User: The target is a DUF523 domain-containing protein, or possibly one domain of it.

Target sequence: MERSKKVIFVSHCLLNQNVRASERERFPGSFKDILELFAESGIGIIQLPCPQLEFNGGLDRKIKTKSSCESNNYRNKCHKLSMNLIGQVENYLKNNYHVVGILGVELSSTCGVHQVLNGRKNVPGKGILMEEIEKEMQKKNFQVPIIGMNLDNIFSSIEKVQSLLKFS

Starting minibinder, 76 residues: DQEEKQAAGAIQASYLNRYDEIESNPDLSPEEKKKLIEEMIEEAKRDKDKSGRSPDQQKQLQIVIEFLEKKLAALQ

Structure prediction before any mutation:
Amino acid sequence: MERSKKVIFVSHCLLNQNVRASERERFPGSFKDILELFAESGIGIIQLPCPQLEFNGGLDRKIKTKSSCESNNYRNKCHKLSMNLIGQVENYLKNNYHVVGILGVELSSTCGVHQVLNGRKNVPGKGILMEEIEKEMQKKNFQVPIIGMNLDNIFSSIEKVQSLLKFS
Amino acid sequence: DQEEKQAAGAIQASYLNRYDEIESNPDLSPEEKKKLIEEMIEEAKRDKDKSGRSPDQQKQLQIVIEFLEKKLAALQ
Repeated sequence: MERSKKVIFVSHCLLNQNVRASERERFPGSFKDILELFAESGIGIIQLPCPQLEFNGGLDRKIKTKSSCESNNYRNKCHKLSMNLIGQVENYLKNNYHVVGILGVELSSTCGVHQVLNGRKNVPGKGILMEEIEKEMQKKNFQVPIIGMNLDNIFSSIEKVQSLLKFS
Repeated sequence: DQEEKQAAGAIQASYLNRYDEIESNPDLSPEEKKKLIEEMIEEAKRDKDKSGRSPDQQKQLQIVIEFLEKKLAALQ
């Protein structure tokens, strides 16, 4: 048996729905279908820490807009996480591992890739952690695929992962 | 080559992220979404035919085209 040398970085709450803001969970715990896809493909899973759990309201918090999460302190915490994440990505790449991508969770004020909550409305935008990740990648002239998972459209989200895995 | 695989993955990710942005945009009508997806398909086809594309890049663009065509058909 040989190791796949393939890894994927995944937002915390995709693999642990208990950490999502109140009433945002879509599964009792894990996102089973995505985990099965990763296991069947032989891809190692790296779960990101959740800055909202640690620094911004903890368990059972109410959903927050991006503007209500925005503070210099919270953004600095996300920046530090992004530096650590990008350092890990670089280490895998320099050792000839394939980094398949980074998966975010749409509508998350922290991990959204294309959409965030603003006021009472879903609008185009990126979560604070995803903005910091993108900034760090740009500084290092570095590209890794970033894909947003829409948990209100499970089928489309699974198809995105399947497509991403076909290129691995 | 690791750099070529990452570059080809970035191409696919760019198109998939753009599709996701369109599909997820609450300010777009179904008709506007269809038009934008059609434009993306034509862009991806031209991109696939560009001189200098590697076989791996062409393969990834073909998979993107097929994905977008499937999504477009689901909107019709």

Where does the binder sit?

Advisor: Its helix 1 runs across a site that includes target residues L93, H98, H114, Q115, P145 and I146. Helix 3 lies beside the target's C-terminal end, near E159 and F167. All structures and effects discussed here are computed, and none has been confirmed by experiment. Each variant is compared with the incumbent, the best design up to that point.

User: What does D20L do in helix 1?

Advisor: It is predicted to bind more weakly. Binder D20 forms a salt bridge with target K160 and rests against H114, though it also lies near the like-charged E106. The variant cannot be placed reliably, but leucine has no charge, so losing the salt bridge is a plausible cause.

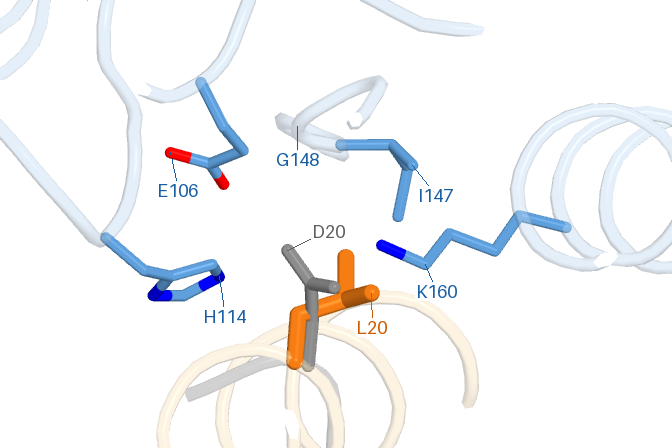
D20L laid onto the earlier design's pose near target E106, H114 and K160, with the old side chain gray, the new one orange and target residues blue. Dashes in these pictures mark polar contacts in a single prediction; a bond that most other predictions lack is treated as absent in the text.

User: And Q60R, in helix 3?

Advisor: Predicted binding is about the same. Arginine keeps the glutamine's contact with target F167 and adds a hydrogen bond to the backbone of L164. That bond brings no clear benefit, and the starting design stays.

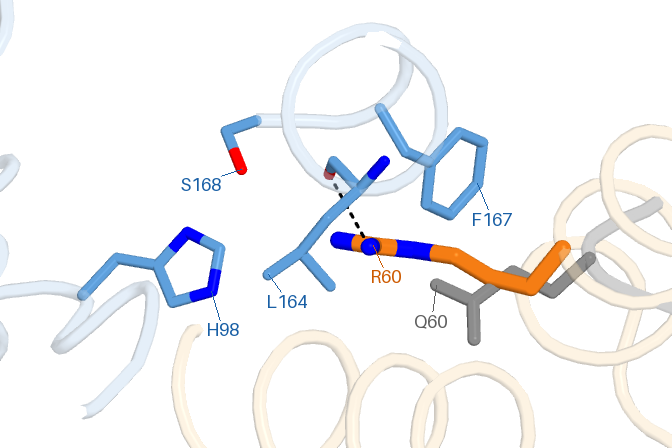
Q60R with target L164, F167 and S168.

User: What about reversing a charge with K59E?

Advisor: There is no clear predicted change. Binder K59 only grazes target F167, so it may have little to lose. The variant's pose is uncertain, however, which leaves the glutamate's contacts unknown.

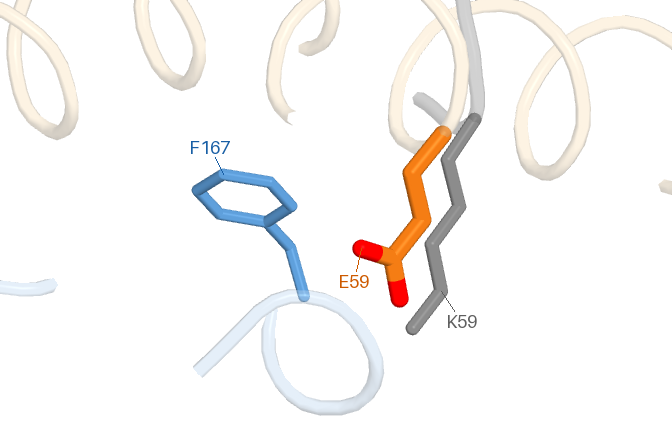
K59E beside target F167.

User: How does Q12M fare in helix 1?

Advisor: It comes out level in the predictions. Binder Q12 hydrogen-bonds to the backbone of target S163 and touches F167, whereas methionine lies against S163 and L164. The new packing may offset the lost bond.

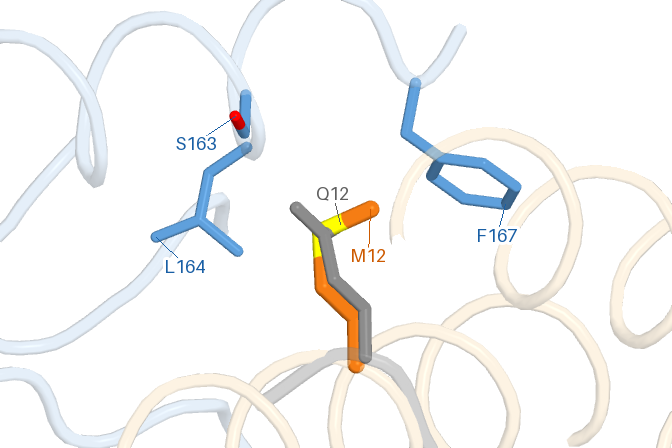
Q12M with target S163, L164 and F167.

User: What happens with Q2E, at the start of that helix?

Advisor: Predicted binding hardly moves. Binder Q2 just brushes target L93, N96, Y97 and H98, and glutamate settles against N96. A negative charge seems to offer nothing here.

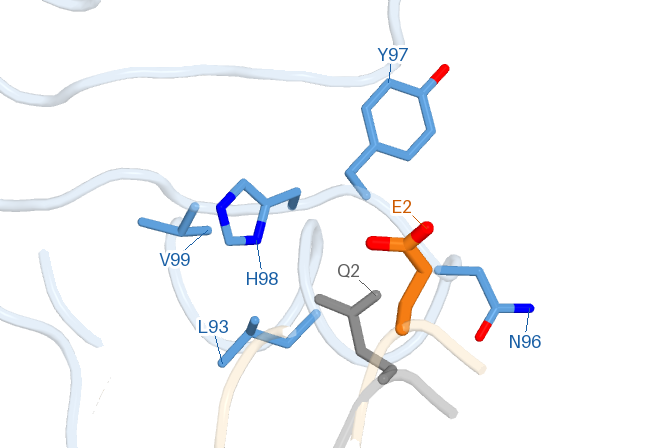
Q2E near target L93, N96, Y97 and H98.

User: And E21H, farther along?

Advisor: That edit gives a predicted loss. Binder E21 rests against target H114, and no dependable pose emerges with histidine. The ring may fit less well than a flexible side chain, but that is conjecture.

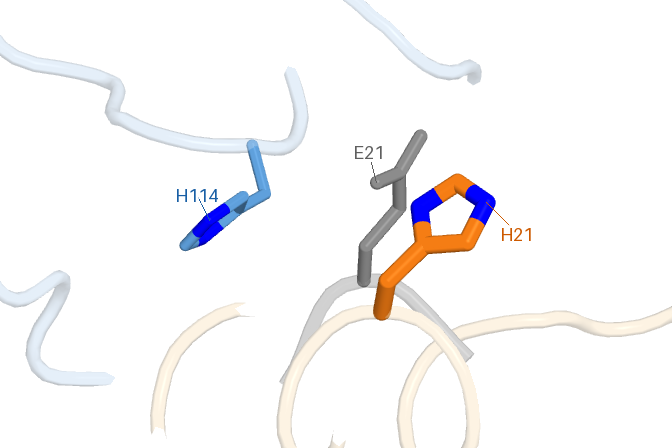
E21H beside target H114.

User: What does V64A do in helix 3?

Advisor: The variant is predicted to bind more tightly and becomes the incumbent. Neither valine nor alanine makes lasting contact with the target. Binder K71 gains a hydrogen bond to target S156, but that also appears in variants with no benefit, so the contacts don't explain the result. Alanine favors helices more than valine does and might steady helix 3.

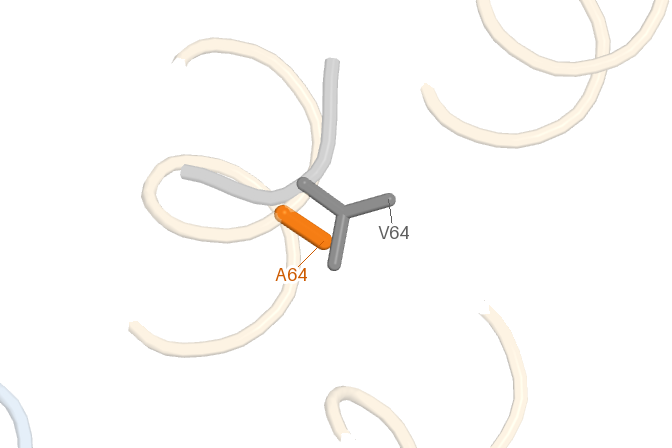
V64A, with no target residue close enough to be drawn.

User: With A64 in place, how about D20E?

Advisor: The prediction is essentially unchanged, so D20 stays. Glutamate preserves the salt bridge to target K160 while giving up the packing on H114 and K160 and the closeness to E106. Alongside D20L, this suggests that the negative charge matters more than the side chain's length.

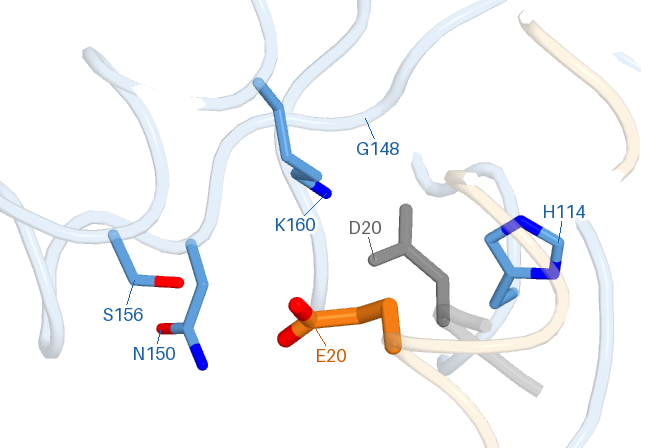
D20E with target H114, N150 and K160.

User: What about S24L, also in helix 1?

Advisor: It brings a large predicted gain and joins V64A in the incumbent. Serine touches only target Q115. Leucine spreads across E106, H114 and Q115, and its backbone hydrogen-bonds to Q115. Even polar residues offer carbon surfaces, which the larger, nonpolar side chain probably covers better.

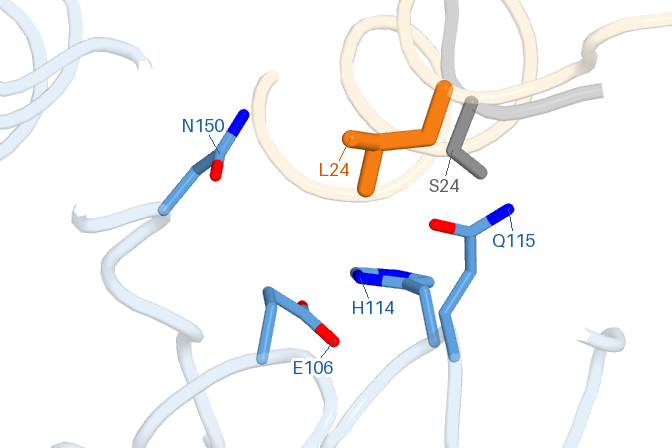
S24L among target E106, H114 and Q115.

User: Does Q2M change anything?

Advisor: Predicted binding holds steady. The incumbent's Q2 touches target N96, and methionine extends that contact to Y97 and H98. The wider contact is not enough to displace the incumbent.

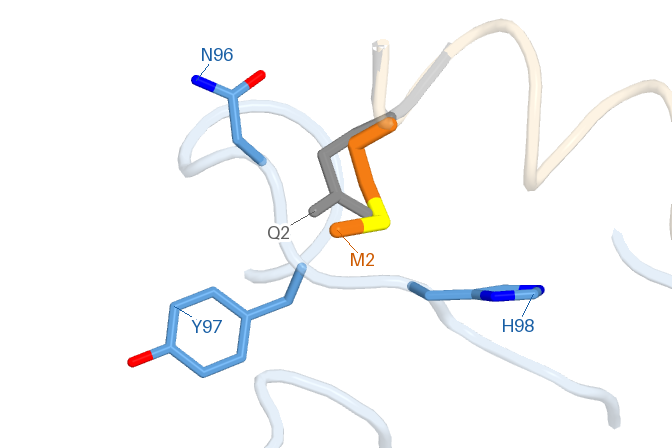
Q2M with target N96, Y97 and H98.

User: And L24E?

Advisor: Binding is predicted to weaken. Glutamate hydrogen-bonds to target Q115 and N150 but gives up leucine's packing on E106, H114 and Q115. Elsewhere, binder Q6 loses its bond to the backbone of target V99. The new bonds apparently cannot replace nonpolar coverage, and a negative charge near E106 may add to the cost.

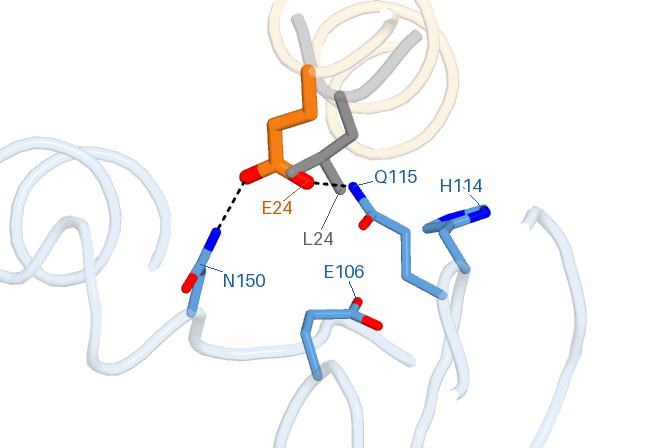
L24E with target E106, H114, Q115 and N150.

User: What does A13T do in the middle of helix 1?

Advisor: The predicted loss is large. Both alanine and threonine sit against target P145, and the contacts that shift elsewhere don't readily explain the drop. Threonine is bulkier and branches next to the backbone, so it may crowd a close fit or strain the helix.

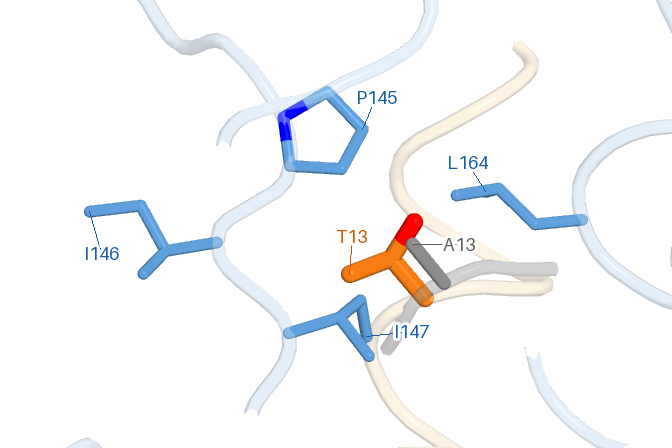
A13T near target P145, I146 and I147.

User: How about F67H in helix 3?

Advisor: This variant is expected to bind more weakly. Binder F67 lies across target E159, K160 and S163, and histidine keeps E159 and S163 but loses K160. The smaller, more polar ring is probably a poorer partner for the lysine's hydrocarbon chain.

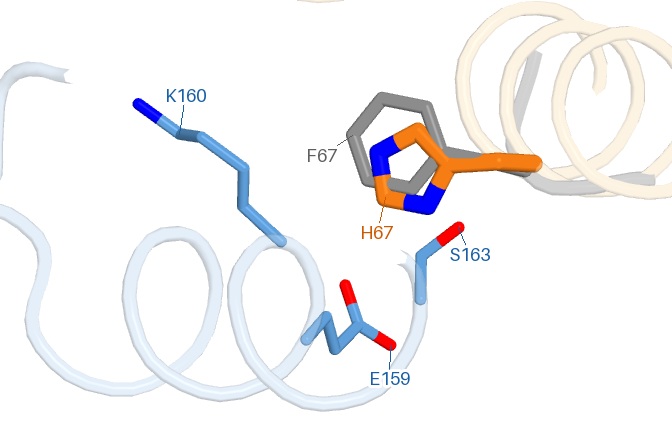
F67H with target E159, K160 and S163.

User: What comes of Q2L?

Advisor: The predictions show no real difference. Like methionine, leucine reaches target Y97 and H98 as well as glutamine's partner N96. Nonpolar contact with these residues alone appears to add little.

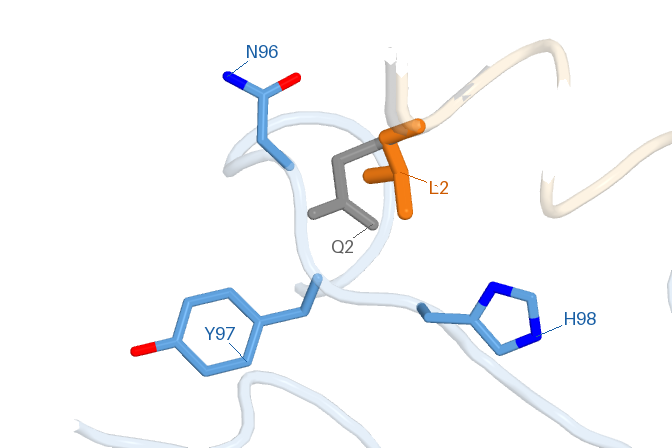
Q2L beside target N96, Y97 and H98.

User: And L16A, in helix 1?

Advisor: It is predicted to bind far more weakly. Binder L16 nestles against target K160 and L164, while alanine reaches only K160. Binder Q12 also loses its bond to the backbone of target S163. Shortening the leucine likely leaves a gap in a hydrophobic contact that supports its neighbors.

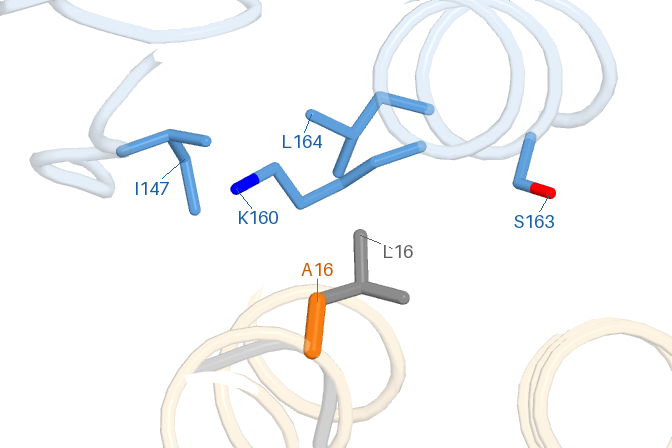
L16A with target I147, K160 and L164.

User: What does Q12M do now that the binder carries A64 and L24?

Advisor: This time it is a predicted loss. Here Q12 hydrogen-bonds to both the backbone and the side chain of target S163, and methionine merely touches that residue. Binder D20 and F67 also lose packing on target K160 and S163, respectively. Compared with the earlier variant, methionine removes more hydrogen bonding and gains no L164 contact, which may explain the difference.

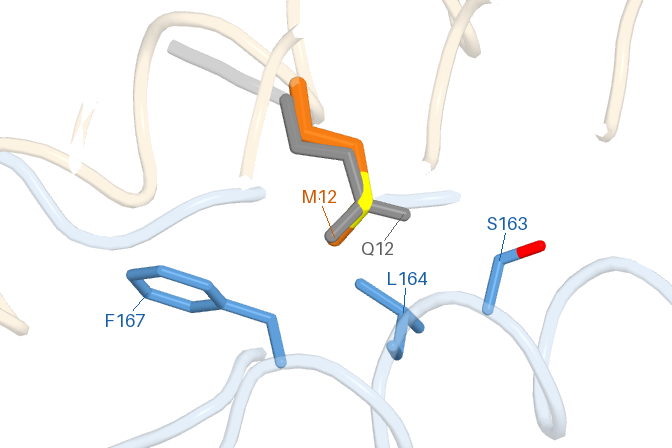
Q12M near target S163, L164 and F167.

User: How does Q2F fare?

Advisor: Tighter binding is predicted, and the edit is carried forward. Where glutamine touches target N96, phenylalanine covers L93, N96, Y97 and H98, and binder Q6 gains packing on H98. Methionine and leucine do not reach L93, so the broad ring's contact there may be what sets it apart.

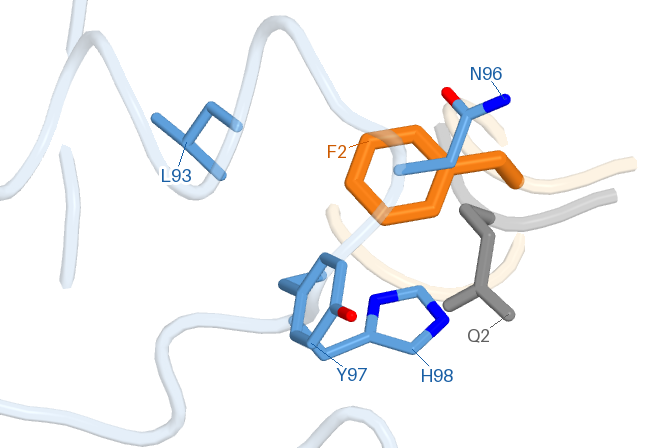
Q2F with target L93, N96, Y97 and H98.

User: And E21Q?

Advisor: Predicted binding stays level, and E21 is retained. Glutamine rests on target H114 just as glutamate does. Taken with E21H, this suggests that shape counts for more than charge here.

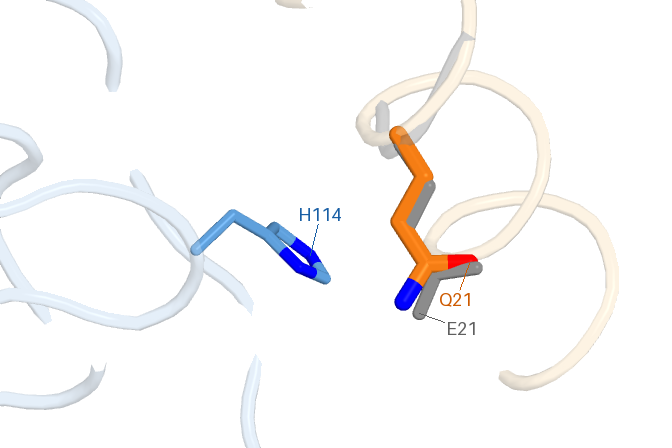
E21Q beside target H114.

User: Which design is best overall?

Advisor: The one carrying Q2F, S24L and V64A. It is predicted to bind far more tightly than the starting design, and its interface is modelled with confidence.

Final sequence: DFEEKQAAGAIQASYLNRYDEIELNPDLSPEEKKKLIEEMIEEAKRDKDKSGRSPDQQKQLQIAIEFLEKKLAALQ

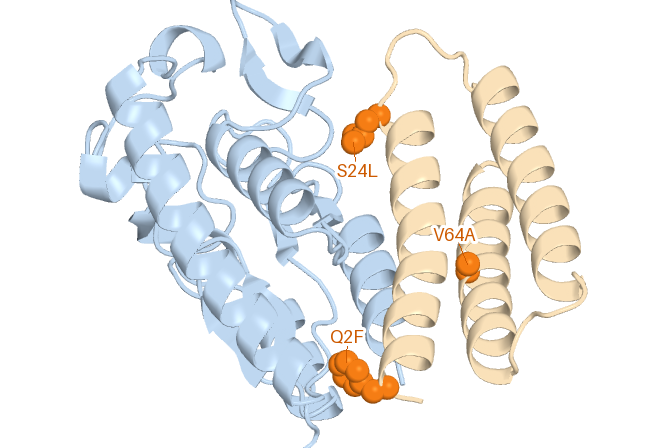
The whole final complex, with the target pale blue, the binder pale orange and the side chains that differ from the start as orange spheres.

User: What does this target want from a binder?

Advisor: The predictions favor well-fitted nonpolar side chains along helix 1: an aromatic ring at binder position 2 reaching target L93, a small alanine at 13 against P145, leucine at 16 against I147, K160 and L164, and leucine at 24 across E106, H114 and Q115. In helix 3 they favor phenylalanine at 67, over target K160 and S163, and alanine at 64, away from the interface.

Among polar residues, they favor glutamine at 12 for hydrogen bonds with target S163, an acidic residue at 20 for K160, and glutamate or glutamine at 21 beside H114. Binder Q6 also bonds to target H98 and V99, N17 to H114 and I146, and K71 to S156 and E159, although no variant tests those positions.

The predictions argue against adding branched bulk at 13, shortening 16, removing the hydrogen bonding at 12 or the charge at 20, and placing an acid at 24 or histidine at 21 or 67.